# A nanobody against Clostridium 6-carboxytetrahydropterin synthase

The surface this nanobody covered on Clostridium 6-carboxytetrahydropterin synthase comprised two helical stretches and a lysine-bearing loop, with nonpolar side chains set among polar and charged ones.

Target sequence: MECSYKFKFYINARHSVNLGGNQSDIHPHTWETVIYIAVKSQNYINFTKMEKMLEAYFHQYERKYLNDLKCFKESIPTMENIGRKIFVDISNVLESNNLILNSIEISENPTRTYIIKK

Starting nanobody: QVQLVESGGGLVQAGGSLRLSCAASGRDVEYHPTGWFRQAPGKEREFVAAINQFLSRTYYADSVKGRFTISRDNAKNTVYLQMNSLKPEDTAVYYCAASEDIASSLKRPEDADYWGQGTQVTVSS

A model of the two together, with the target as the first chain:
């Protein structure tokens, strides 16, 4: 039996993306981001500390024009690229704490979700 | 906004020690990568050391490894640079820097979003 903790965060931000070689207008999204962290029977998890760190992580994007962030200067912040950055960043912090990120999900609307699995 | 206030610079003899402090204020500053760069006269600003609390990592320039130690006091939101075995080549203005990218290593000046005003360190022979 495999168990995971599910964490959900929202990013309210704006971006522009390439559409057929042209940059789109600036438009807002509320991205829903879901993080699945593997549970191991012998791991201790300080949930209060972890949740504070994750809240600070997602707050860095809040109400920003993502294209102006240094981390997106060379990578256009499409939903997929935002998801990839989140996956890499969260994987790194969890690995440093001997935890495993199973997957993340990111969506702009209820119909379509981009999923990144380990 | 994030503000960075440096202190602890001064004049010291070669072989001596000095501790620099960088106090940060603002939202979520405890997770912002914070570090030190230095600039000697006529040279470009160079990386010295950085600490990333989010990744639990520290980074050092090769020229200071084993002599300098970066650390953080979370209660005071203050980052320290302990500089031991100082050499005349360490003479420079030391700048505290911070990045809004919580996952940054802060190894390049381009990675920094905030800068302190600098504090002079002079190592005499």
């Amino acid at each position: 039996m495999e168990c995971s903790y599910k964490f959900k965060f929202y990013i309210n931000a704006r971006h522009s993306v390439n559409l057929g070689g042209n940059q789109s207008d600036i438009h807002p999204h509320t991205w829903e981001t879901v993080i699945y962290i593997a549970v191991k029977s012998q791991n201790y998890i300080n949930f209060t500390k972890m949740e504070k760190m994750l809240e600070a992580y997602f707050h860095q994007y809040e109400r920003k024009y993502l294209n102006d962030l240094k981390c997106f200067k060379e990578s256009i912040p499409t939903m997929e690229n935002i998801g990839r950055k989140i996956f890499v960043d969260i994987s790194n912090v969890l690995e440093s704490n001997n935890l495993i990120l199973n997957s993340i999900e990111i969506s702009e609307n209820p119909t379509r979700t981009y999923i990144i699995k380990k | 906004q994030v503000q960075l206030v440096e202190s602890g610079g001064g004049l010291v003899q070669a072989g001596g020690s000095l501790r620099l402090s960088c106090a940060a204020s603002g939202r979520d500053v405890e997770y912002h990568p914070t570090g030190w760069f230095r600039q000697a006269p006529g040279k470009e600003r160079e990386f010295v050391a950085a600490i990333n609390q989010f990744l639990s990592r520290t980074y050092y320039a090769d020229s200071v490894k084993g002599r300098f130690t970066i650390s953080r006091d979370n209660a005071k939101n203050t980052v320290y640079l302990q500089m031991n075995s100082l050499k005349p080549e360490d003479t420079a203005v030391y700048y505290c820097a911070a990045s809004e990218d919580i996952a940054s290593s802060l190894k390049r000046p381009e990675d920094a979003d905030y800068w302190g005003q600098g504090t002079q360190v002079t190592v005499s022979s």

All structures and binding changes were predicted by computer, and none was measured at the bench. Residues are numbered sequentially along each chain, without an antibody scheme.

At the outset, the binder's CDR1 lay against the helix bearing target M53, A56, Y57, H59 and Q60. CDR2 and CDR3 bridged from there to the helix bearing K85, D89, N92, V93 and S96, and CDR3 also reached K70 in the target loop. Each mutant was made from, and compared with, the incumbent, the best design up to that point.

1. R27->T, in CDR1, came out behind the starting design in the prediction. Arginine had rested against target H59 and hydrogen-bonded to it. Threonine, probably too short to reach, made no lasting contact.

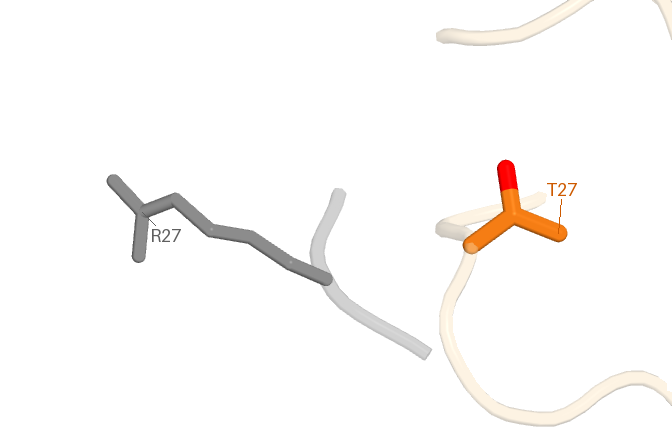
R27->T, with the old binder overlaid on the new pose and no target residue near enough to draw; close-ups show old side chains gray, new ones orange and target residues blue. The close-ups each come from a single predicted structure, whose polar contacts are dashed; the text goes by what most predictions agree on, which may be fewer bonds.

2. I102->V, in CDR3, left predicted binding about the same. Valine, one carbon smaller, lost target A56 but still lay against Y57 and Q60 and kept the backbone hydrogen bond to Q60. A new hydrogen bond from binder D28 to target H59 may have compensated. Isoleucine stayed.

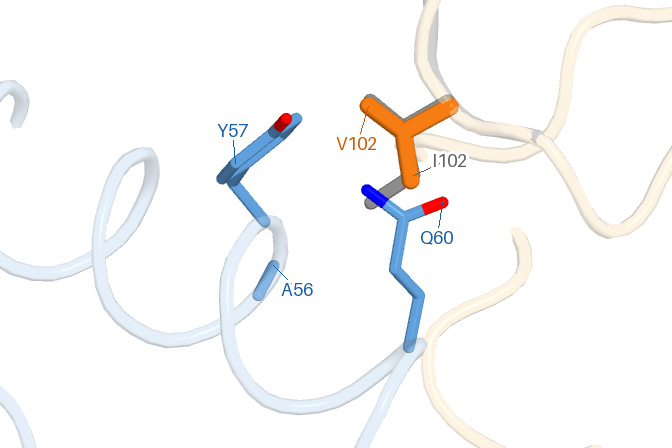
I102->V beside target A56, Y57 and Q60.

3. The calculation disfavored A112->F, in CDR3. Alanine had only grazed target K70, whereas phenylalanine made a backbone hydrogen bond to it, and binder E30 gained a salt bridge with target K52. These gains did not explain the result.

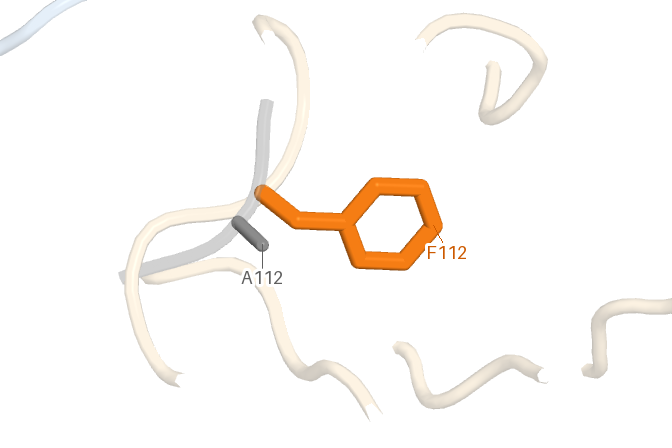
A112->F, with no target residue close enough to draw.

4. A103->H, in CDR3, was predicted to weaken binding greatly. Alanine had sat against target D89, but the mutant could not be placed reliably on the target. The site probably lacked room for a ring.

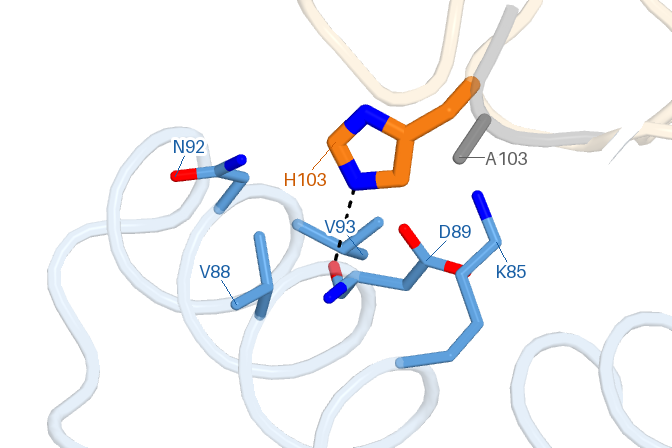
A103->H with target K85, V88, D89, N92 and V93.

5. Together, H32->G in CDR1 and S104->T in CDR3 were computed to be unfavorable. Neither position touched the target consistently, before or after, yet binder R27 lost target H59 and binder Y31 lost target M53. Glycine may have loosened CDR1, though the swaps were not tested separately.

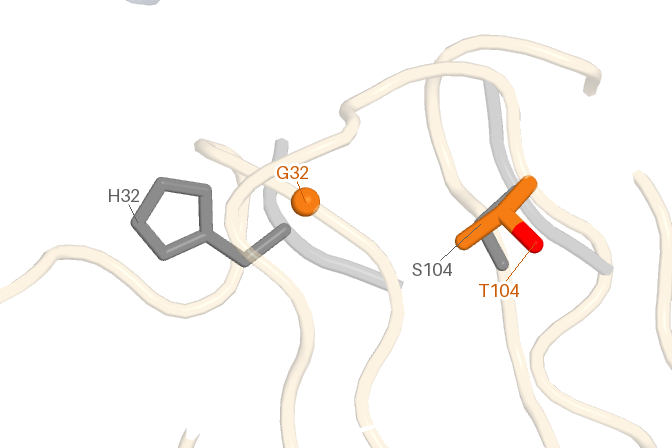
H32->G and S104->T, with no target residue within drawing range.

6. Y31->W, in CDR1, was favored by the calculation and entered the incumbent. Like tyrosine, tryptophan lay on target M53 and A56, while binder R27 ceased to rest on target H59. The broader indole ring plausibly covered the nonpolar patch more fully.

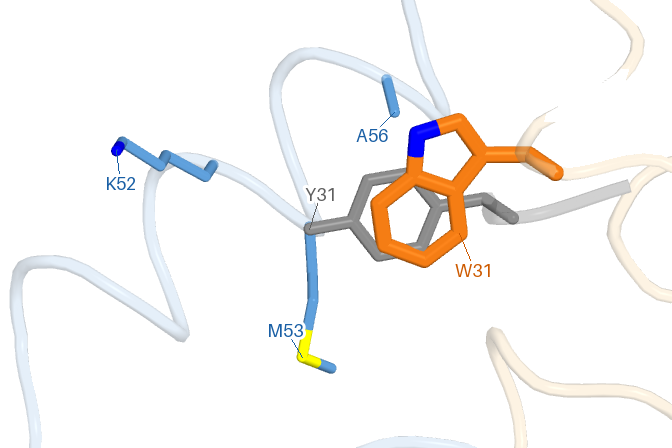
Y31->W beside target K52, M53 and A56.

7. The CDR3 double mutant E110->W and D113->N came out ahead in the prediction, and both swaps were kept. Position 110 retained its backbone hydrogen bond to target K70, and position 113 still leaned on that lysine. In CDR2, binder R57 gained contact with target N92 and a salt bridge with E95. Why shedding two negative charges beside a lysine helped was unclear, and neither swap could be credited alone.

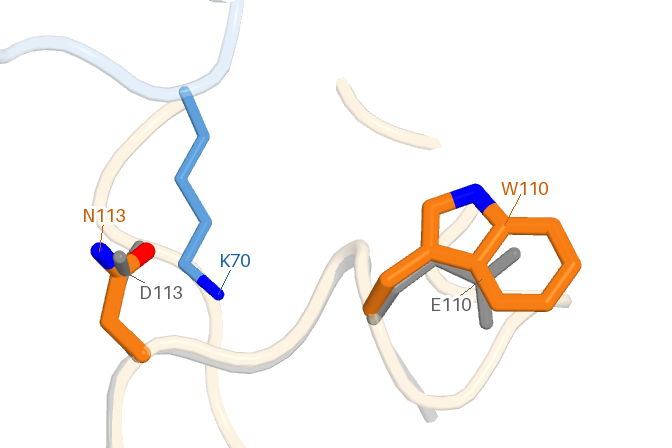
E110->W and D113->N around target K70.

8. With L55->N in CDR2 and the reversion N113->D, the mutant was expected to be a much weaker binder. Leucine had covered target N92 and V93, whereas asparagine kept only the backbone hydrogen bond to S96. Binder R57 let go of target N92 and E95, and binder I102 lost target Y57. These losses apparently outweighed a new salt bridge between binder D113 and target K70.

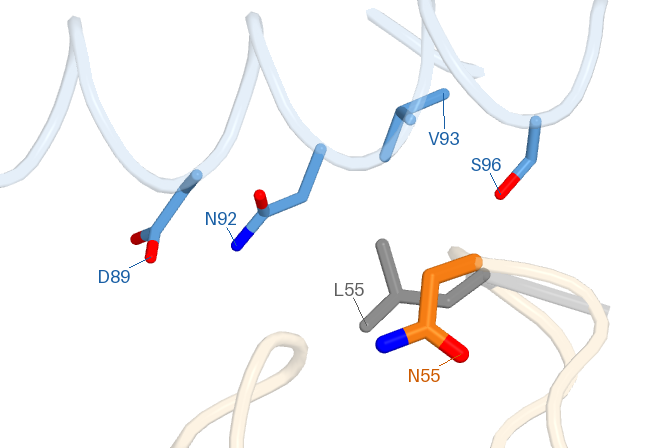
L55->N with target D89, N92, V93 and S96.

9. Pairing L55->N with A103->T was strongly disfavored by the calculation. Asparagine merely brushed target V93 and S96. Threonine touched target Y57 as well as D89, and binder R27 bonded to target H59, but the salt bridges from binder R57 and D101 to target E95 and K85 disappeared. Lost nonpolar contact at 55, crowding at 103, or both could have been responsible.

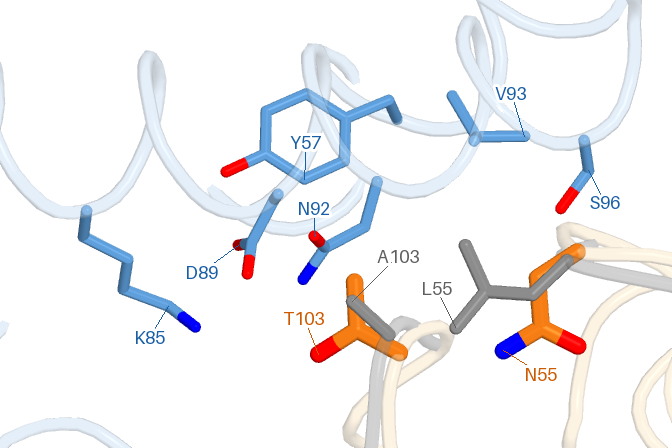
L55->N and A103->T with target Y57, K85, D89, N92, V93 and S96.

10. F54->W, in CDR2, was predicted to strengthen binding and was carried forward. Phenylalanine had contacted target M53, Y57 and V93. Tryptophan kept these, extended to D89 and I90, and hydrogen-bonded to the M53 backbone, while binder I102 gained contact with target A56. The indole seemed to fill the space between the helices better while supplying an NH donor.

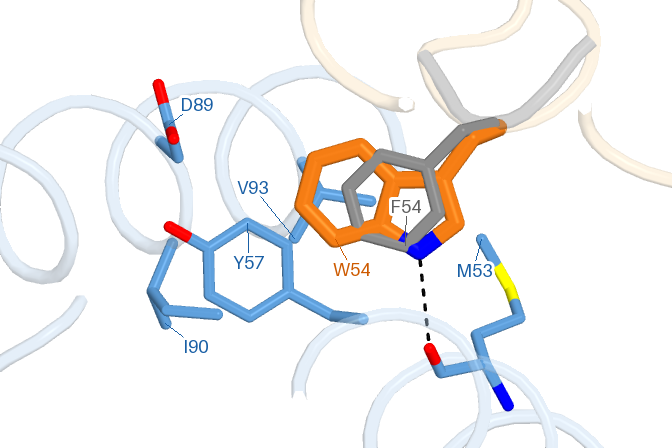
F54->W among target M53, Y57, D89, I90 and V93.

11. L55->N combined with N113->E fell behind the incumbent in the prediction. Asparagine held target V93 and the backbone bond to S96 but lost N92, while glutamate preserved the contact with target K70. Every mutant containing N55 had trailed, suggesting a preference for leucine, although that swap was never made alone.

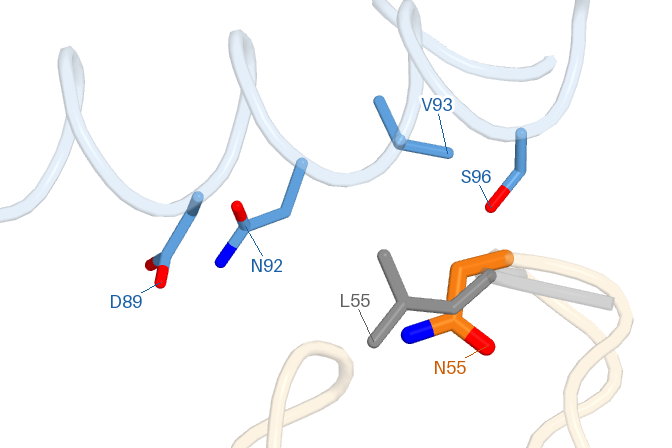
L55->N near target D89, N92, V93 and S96.

12. W54->Y was computed to be highly unfavorable. Tyrosine still bonded to the target M53 backbone and touched M53, Y57 and V93, but it lost D89 and I90, and binder I102 lost target A56. Since the hydrogen bond survived, tryptophan's advantage probably lay in its larger nonpolar surface.

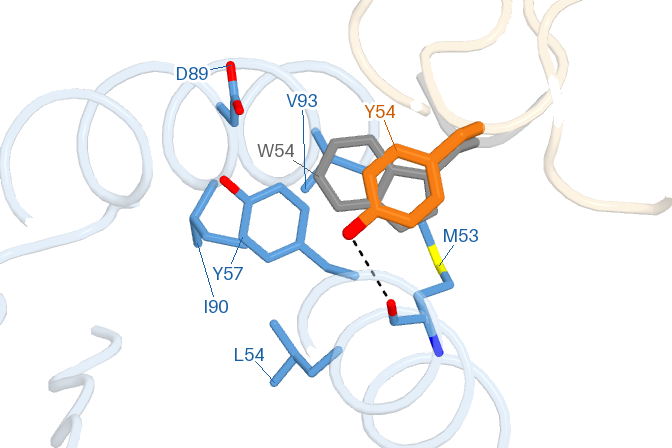
W54->Y among target M53, L54, Y57, D89, I90 and V93.

13. D101->V, in CDR3, came out far behind in the prediction. Aspartate had formed a salt bridge with target K85, despite the like charge of target D89 nearby. Valine touched target C71 instead. The ion pair was apparently worth more than the new contact and any relief from repulsion.

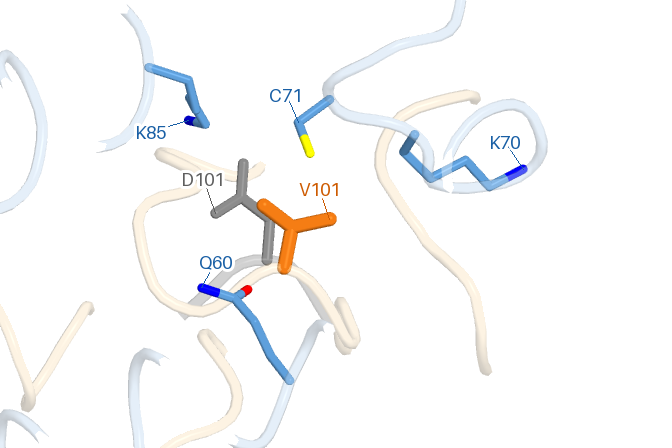
D101->V with target Q60, K70, C71 and K85.

14. L55->F with D101->E was expected to give a far weaker binder. Phenylalanine lay on target D89 and N92, giving up V93 and S96. Glutamate left target K85 to contact L69 and K70 and bond to the backbone of K70 and C71. CDR1 gained contacts, but binder W54 lost its hydrogen bond, and binder A103 and N113 lost target D89 and K70, respectively. Either larger side chain may have shifted the interface, despite its conservative chemistry.

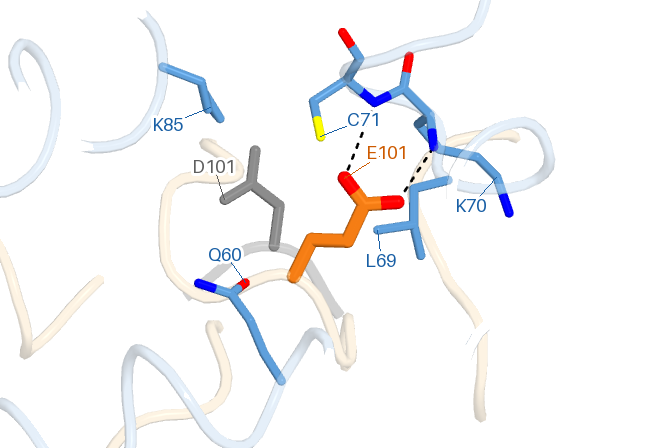
D101->E with target Q60, L69, K70, C71 and K85.

15. I102->D was predicted to weaken binding sharply. Isoleucine had nestled against target A56, Y57 and Q60; with aspartate, no dependable binding arrangement emerged. Because valine had been tolerated, the likely cause was the cost of burying a charge on a largely nonpolar surface.

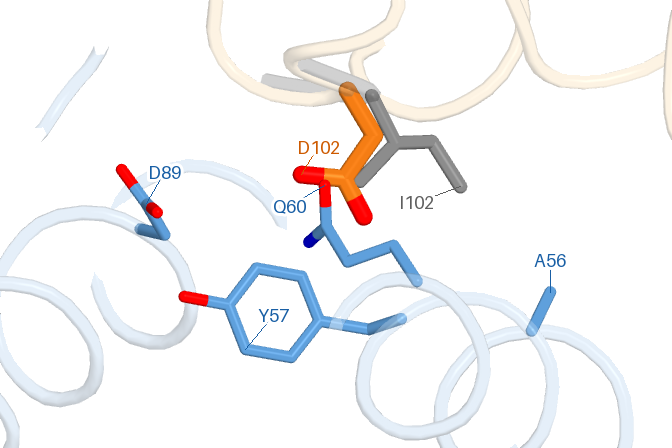
I102->D, overlaid on the earlier design's pose, with target A56, Y57, Q60 and D89.

The best design was mutant 10, carrying Y31->W, F54->W, E110->W and D113->N. It came out far ahead of the start in the prediction, with a confidently modelled interface.

Final nanobody: QVQLVESGGGLVQAGGSLRLSCAASGRDVEWHPTGWFRQAPGKEREFVAAINQWLSRTYYADSVKGRFTISRDNAKNTVYLQMNSLKPEDTAVYYCAASEDIASSLKRPWDANYWGQGTQVTVSS

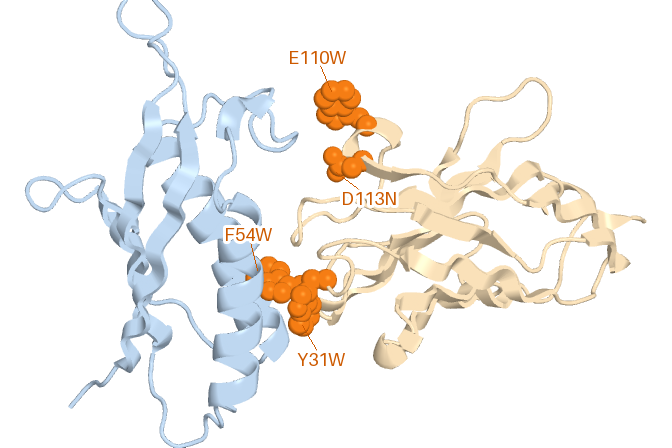
The final complex, with the target pale blue, the binder pale orange and side chains that differ from the start as orange spheres.

On this target, the predictions favored nonpolar coverage of the helices: binder W31 over target M53 and A56, binder W54 between the helices, and isoleucine or valine at binder 102 against target Y57 and Q60. They also favored a small alanine at binder 103 and an aspartate at 101 to pair with target K85. Support for binder L55 on target N92 and V93, and for binder W110 and N113 beside the target K70 loop, came only from paired swaps. The calculations argued against aspartate at binder 102, histidine at 103, phenylalanine at 112, threonine at 27, a smaller ring at 54, and giving up the salt bridge at 101.